# Nanobody substitutions at a helix-and-strand surface of a MobA-like protein

The binder, a 117-residue nanobody, covered two helical segments and a neighbouring strand of a MobA-like NTP transferase domain-containing protein. This surface combined leucine, isoleucine and valine side chains with several glutamates and an arginine. All structures and binding outcomes came from computational prediction, and none was measured experimentally.

Target sequence: MDDYASHSPLVGASRGFENSSGEYTLLLPCDTPFLSAEILLLLMELCVNRDAAVPRWPNDYIEPLQAVYRTRAALAASKKALNEGRMDMRSMIGNLKRVRYVSTIVLREIDPELRTFFNVNTPADLKMAELILEKER

Starting nanobody: DVQLVESGGGVVQPGGSLRLSCVASGYPFGILLMGWYRQAPGKEREKVAHIIIGDRTKYADSAKGRFTISRDESKNTVYLQMNSLRPEDTAAYYCRAGYYDEDPFYWGQGTLVTVSS

Numbering runs sequentially along each chain, without an antibody numbering scheme. Target residues are labelled as such, and all others belong to the binder. Each candidate was built from, and compared with, the incumbent, the best design up to that point.

## CDR3 and the target strand

L33G+Y99F+Y100S was predicted to impair binding severely relative to the starting design. L33 in CDR1 had rested against target E109, while Y99 in CDR3 only grazed target V106. Y100 had contacted target L46 and R100 and formed a backbone hydrogen bond with target S103. No reliable pose emerged, so the removal of two large contacting side chains was only a plausible cause.

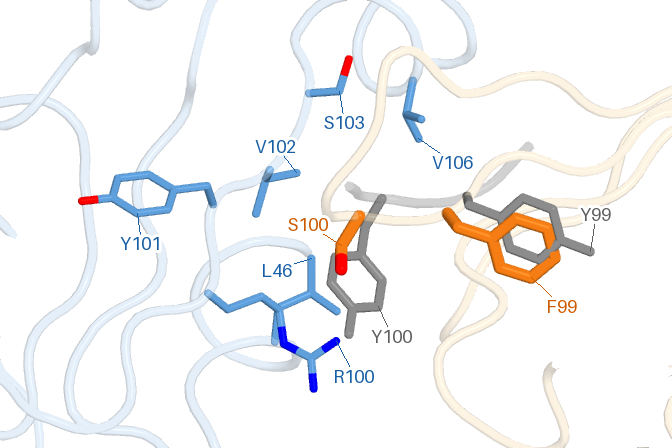
Y100S and Y99F are shown near target L46, R100, S103 and V106, with old side chains gray, new ones orange and target residues blue. Only one of the repeated predictions is pictured each time, with dashes for its possible hydrogen bonds; the text goes by what most predictions agree on, which may be fewer bonds.

I53V+Y99F+D103S was inferior by the score. I53 in CDR2 had lain against target E45, and D103 in CDR3 against target I105. This candidate also lacked a dependable pose, leaving its new contacts unknown.

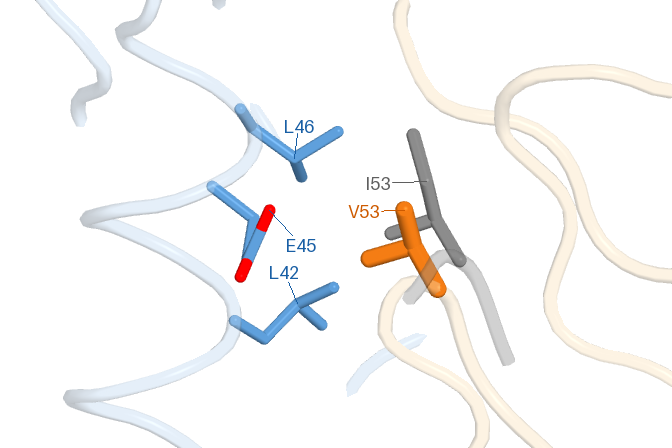
I53V is shown with target L42, E45 and L46.

I53V+Y100N+F105L was predicted to improve binding and became the incumbent. V53 met target L42 instead of E45, a more natural partner for a nonpolar side chain. N100 gave up the tyrosine's packing but hydrogen-bonded to the backbone of target Y101 and S103. L105 in CDR3 kept the phenylalanine's contacts with target I105, V106 and E109. Nearby, H50 reached target E38 and I52 reached target I110, although framework K47 lost its salt bridge to target E109. No single substitution could be credited.

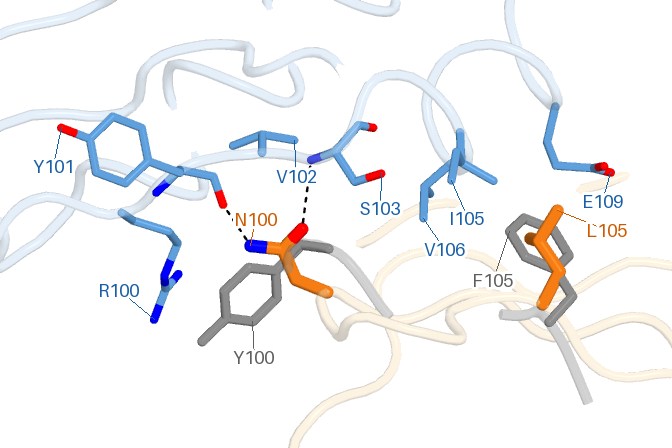
Y100N and F105L are shown with target Y101, S103, I105, V106 and E109.

## CDR2, CDR3 and the helical face

I52T+E102T left the score essentially unchanged, and the incumbent stood. In CDR2, I52 had packed against target E38, L42 and I110, which the smaller threonine merely brushed, and V53 lost target L42. Position 102 in CDR3 made no stable contact in either form. The isoleucine's packing therefore appeared dispensable.

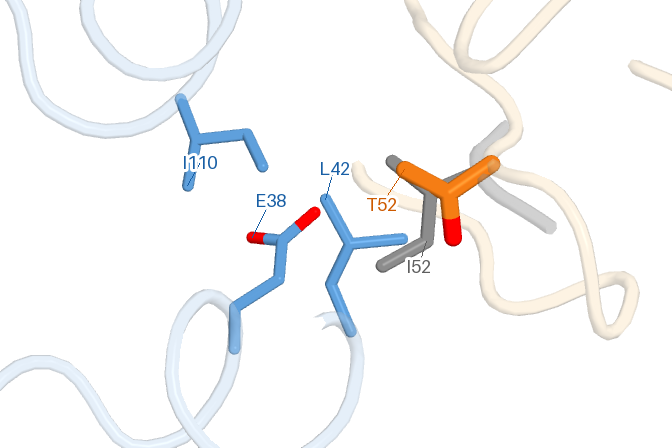
I52T is shown with target E38, L42 and I110.

I52T+Y99N+N100Y was far superior by the score and replaced the incumbent. The restored Y100 lay across target L42, L46 and V106, and a backbone hydrogen bond to target S103 replaced the asparagine's bonds. T52 retained only target I110, and position 99 remained marginal. D101 gained a salt bridge to target R100, E102 a backbone hydrogen bond to target S103, and L33 a contact with target V106. L32 lost target L46 and V106, and H50 its packing on target E38. An aromatic ring covering three nonpolar residues offered a likely explanation, but the starting design also had Y100, so its surroundings probably mattered too.

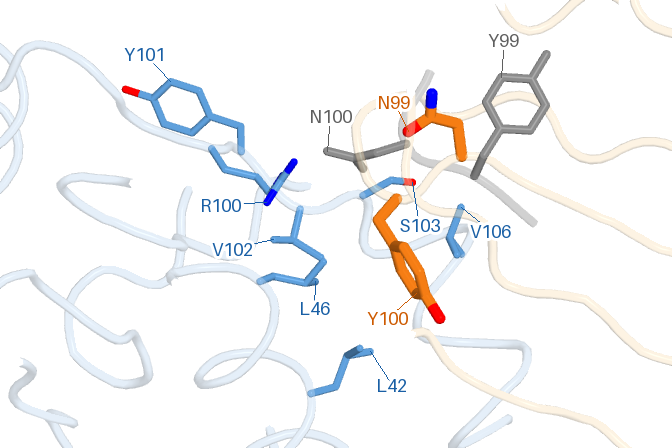
N100Y and Y99N are shown with target L42, L46, R100, S103 and V106.

H50W+T52V+D103S was predicted to impair binding greatly. H50 in CDR2 had packed against target I110, yet the larger tryptophan hardly reached it, while V52 kept the threonine's contact there. S103 lost both the aspartate's hydrogen bond to target S103 and its contact with target I105. Y100 exchanged target L42 and V106 for target R100, and V53 lost a contact with target L46, suggesting a disturbance across the interface.

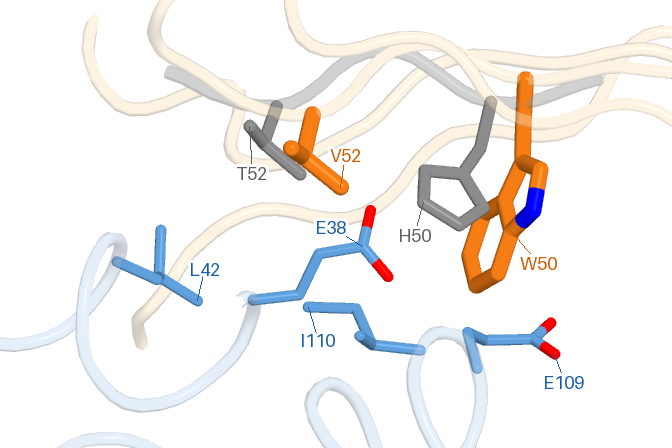
H50W and T52V are shown with target E38, L42, E109 and I110.

## The periphery of CDR1 and CDR2

F29V+K58N was superior by the score and was carried forward. Position 29 in CDR1 had no persistent target contact before or after, and position 58 in CDR2 only skimmed target E38 as either residue. The contacts did not explain the gain.

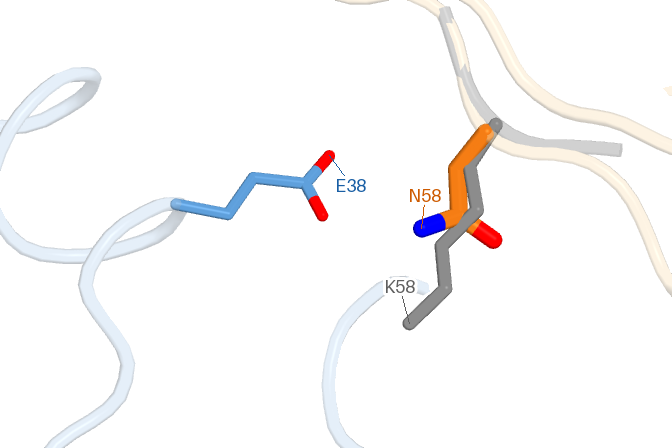
K58N is shown with target E38.

## CDR3 and the target's charged residues

R96N+Y100A+D101A, all in CDR3, was far inferior by the score. N96 replaced the arginine's packing and salt bridge at target E109 with a hydrogen bond. Neither alanine held the target, which removed the tyrosine's contacts and the salt bridge to target R100. Both E102 and D103 lost their hydrogen bonds to target S103, and T52 left target I110. Renewed L32 packing and an added contact from framework Y37 evidently did not compensate.

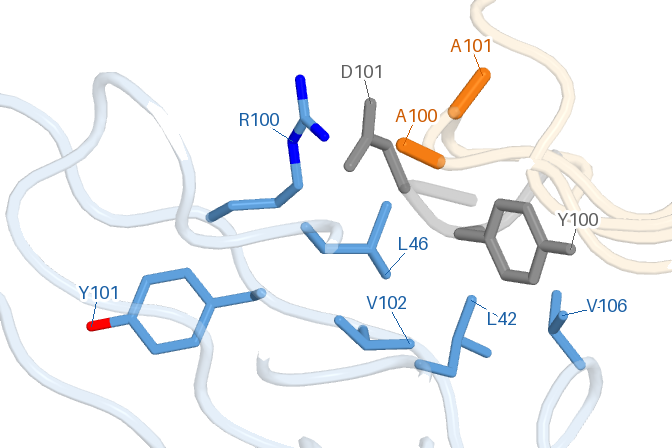
Y100A and D101A are shown with target L42, L46, R100 and V106.

G98A+L105V was predicted to impair binding sharply. A98 in CDR3 pressed against target V106, which glycine had scarcely touched. The shorter V105 lost target I105 and V106 and only grazed target E109. L33 and T52 both left target I110, and E102 lost its backbone bond. Either the added methyl group or the shortened side chain could have unseated the loop.

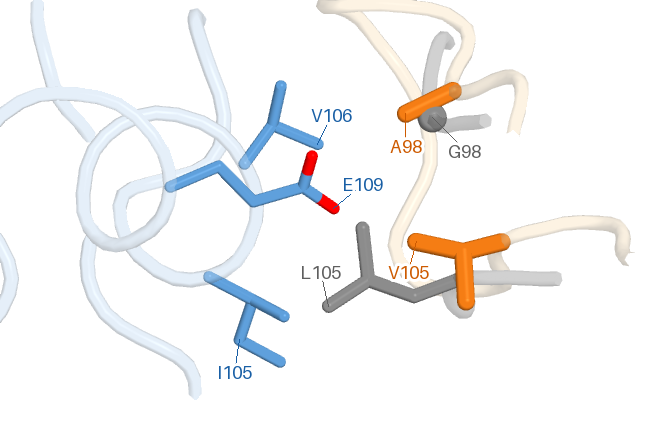
L105V and G98A are shown with target I105, V106 and E109.

V53Q+D101G+E102R was far inferior by the score and yielded no trustworthy pose. It put a polar group where V53 had met target L46, removed the acidic partner of target R100, and reversed the charge of the residue whose backbone bonded to target S103. Poorer charge complementarity was one possible cause.

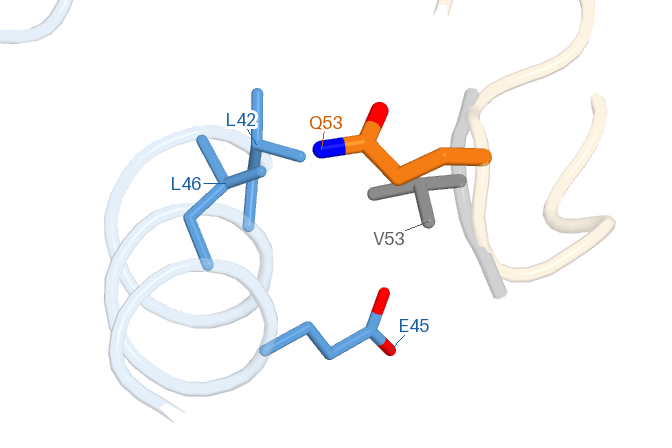
V53Q is shown with target L42, E45 and L46, with the variant laid onto the earlier design's pose.

## The nonpolar patch and its margins

For G98H+Y100W, a large impairment of binding was predicted. The model could not place this candidate with confidence. Both side chains had grown near target V106, which G98 had skirted and Y100 had covered along with target L42 and L46, so crowding was a reasonable inference.

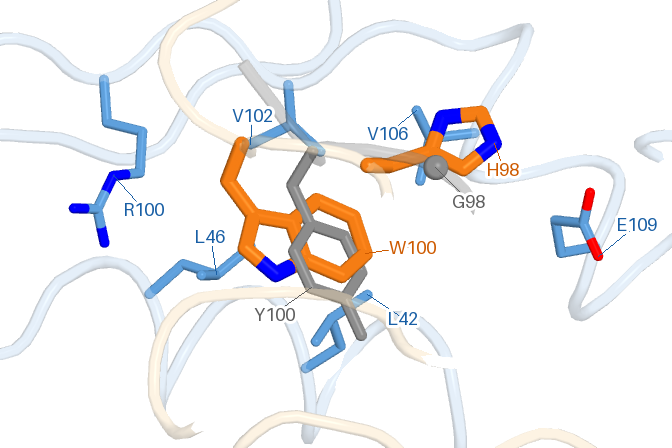
Y100W and G98H are shown with target L42, L46, R100 and V106.

V53R+R96N+L105H fell far below the incumbent by the score. R53 kept contact with target L46 but brought a positive charge close to target R100. N96 lost the salt bridge to target E109. H105 hydrogen-bonded to that glutamate and retained target I105 but lost target V106, while T52 left target I110. The new hydrogen bond apparently could not offset the charge changes and reduced packing.

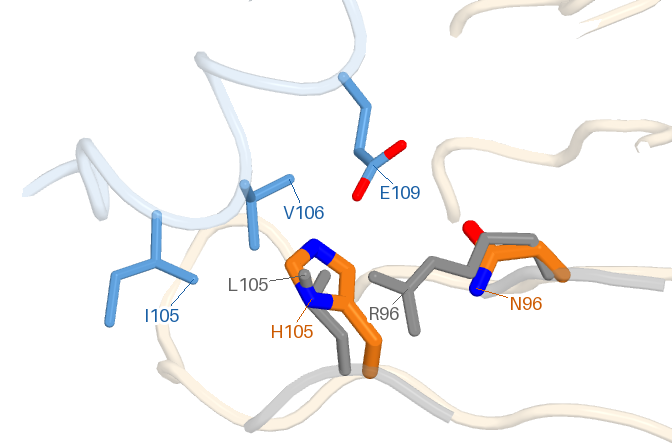
L105H and R96N are shown with target I105, V106 and E109.

G54K+N99D was predicted to impair binding. In CDR2, K54 packed against target E45, which glycine had only approached, but formed no salt bridge. V53 also gained target E45, and D99 stayed as marginal as the asparagine. The contacts left the decline unexplained.

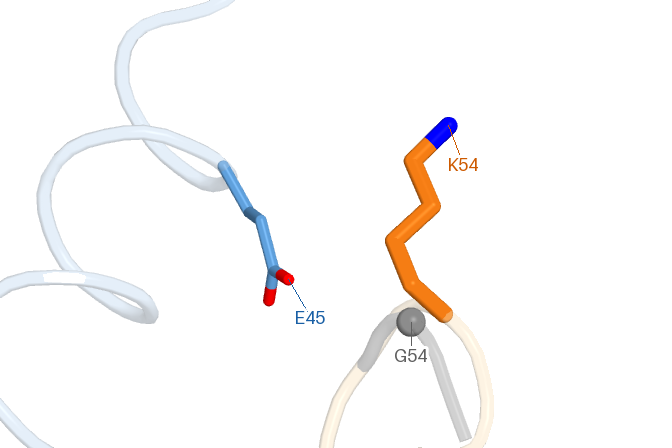
G54K is shown with target E45.

L33I+N99L+D103S proved inferior by the score. I33 preserved the leucine's contacts with target V106, E109 and I110, L99 remained peripheral, and V53 gained target E45. S103, unlike the aspartate, made only glancing contact with target S103 and I105. D101 lost its salt bridge and E102 its backbone bond, suggesting that CDR3 had loosened from the strand.

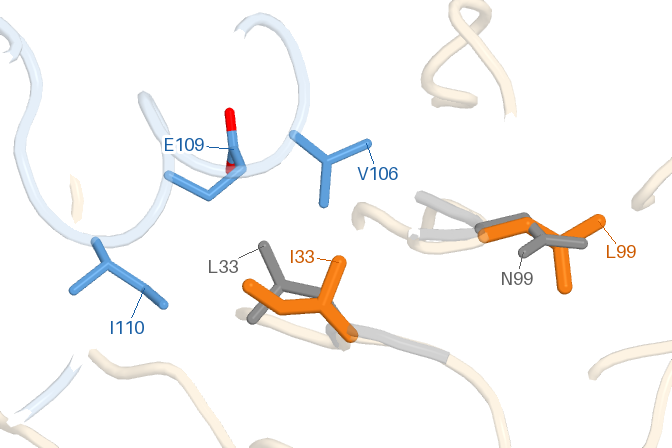
L33I and N99L are shown with target V106, E109 and I110.

L33M+G98Y+D103T was predicted to impair binding substantially. Y98 added packing on target V106 and E109 and a hydrogen bond to the latter. However, M33 and T52 lost target I110, R96 lost its packing on target E109, and T103 and E102 lost their bonds to target S103. The bulky tyrosine may have made its contacts at its neighbours' expense.

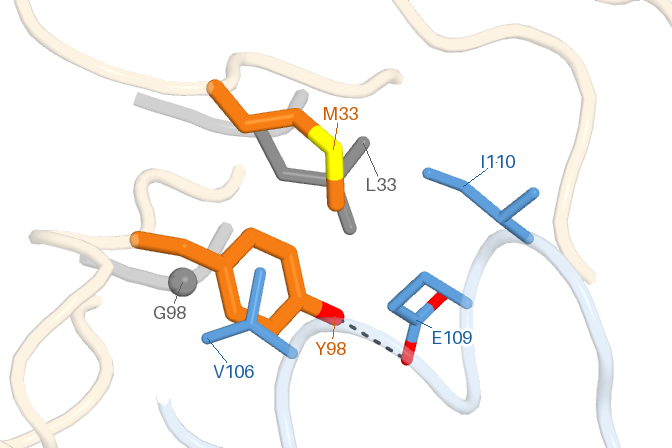
L33M and G98Y are shown with target V106, E109 and I110.

## The final interface

The best design carried F29V+I52T+I53V+K58N+Y99N+F105L, with position 100 returned to tyrosine. It was far superior to the starting design by the score, and its interface was predicted with confidence.

Final nanobody: DVQLVESGGGVVQPGGSLRLSCVASGYPVGILLMGWYRQAPGKEREKVAHITVGDRTNYADSAKGRFTISRDESKNTVYLQMNSLRPEDTAAYYCRAGNYDEDPLYWGQGTLVTVSS

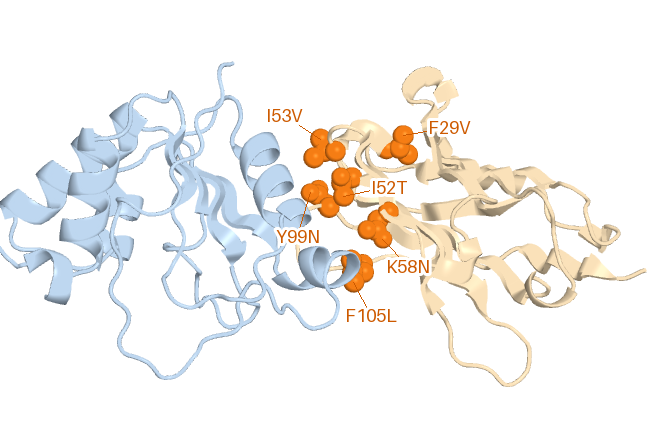
The final complex is shown with the target pale blue, the binder pale orange and side chains that differ from the start as orange spheres.

The predictions favored nonpolar cover for the target's helices: tyrosine at 100 over target L42, L46 and V106, valine at 53 on target L46, and leucines at 33 and 105 around target V106. H50 and T52 covered target I110, with H50 also hydrogen-bonding to target E38, and R56 lay against target L41. Polar contacts bordered this patch. R96 paired with target E109, supported by hydrogen bonds from framework Y37 and K47. D101 paired with target R100, while D103 and the backbones of Y100 and E102 bonded to target S103.

The predictions disfavored candidates that enlarged G98, replaced R96, D101 or D103, put valine or histidine at 105, or put glutamine or arginine at 53. Tryptophan at 50, and serine, alanine or tryptophan at 100, also appeared only in inferior candidates, whereas asparagine at 100 was tolerated. Because every candidate combined substitutions, these position-specific preferences remained inferences.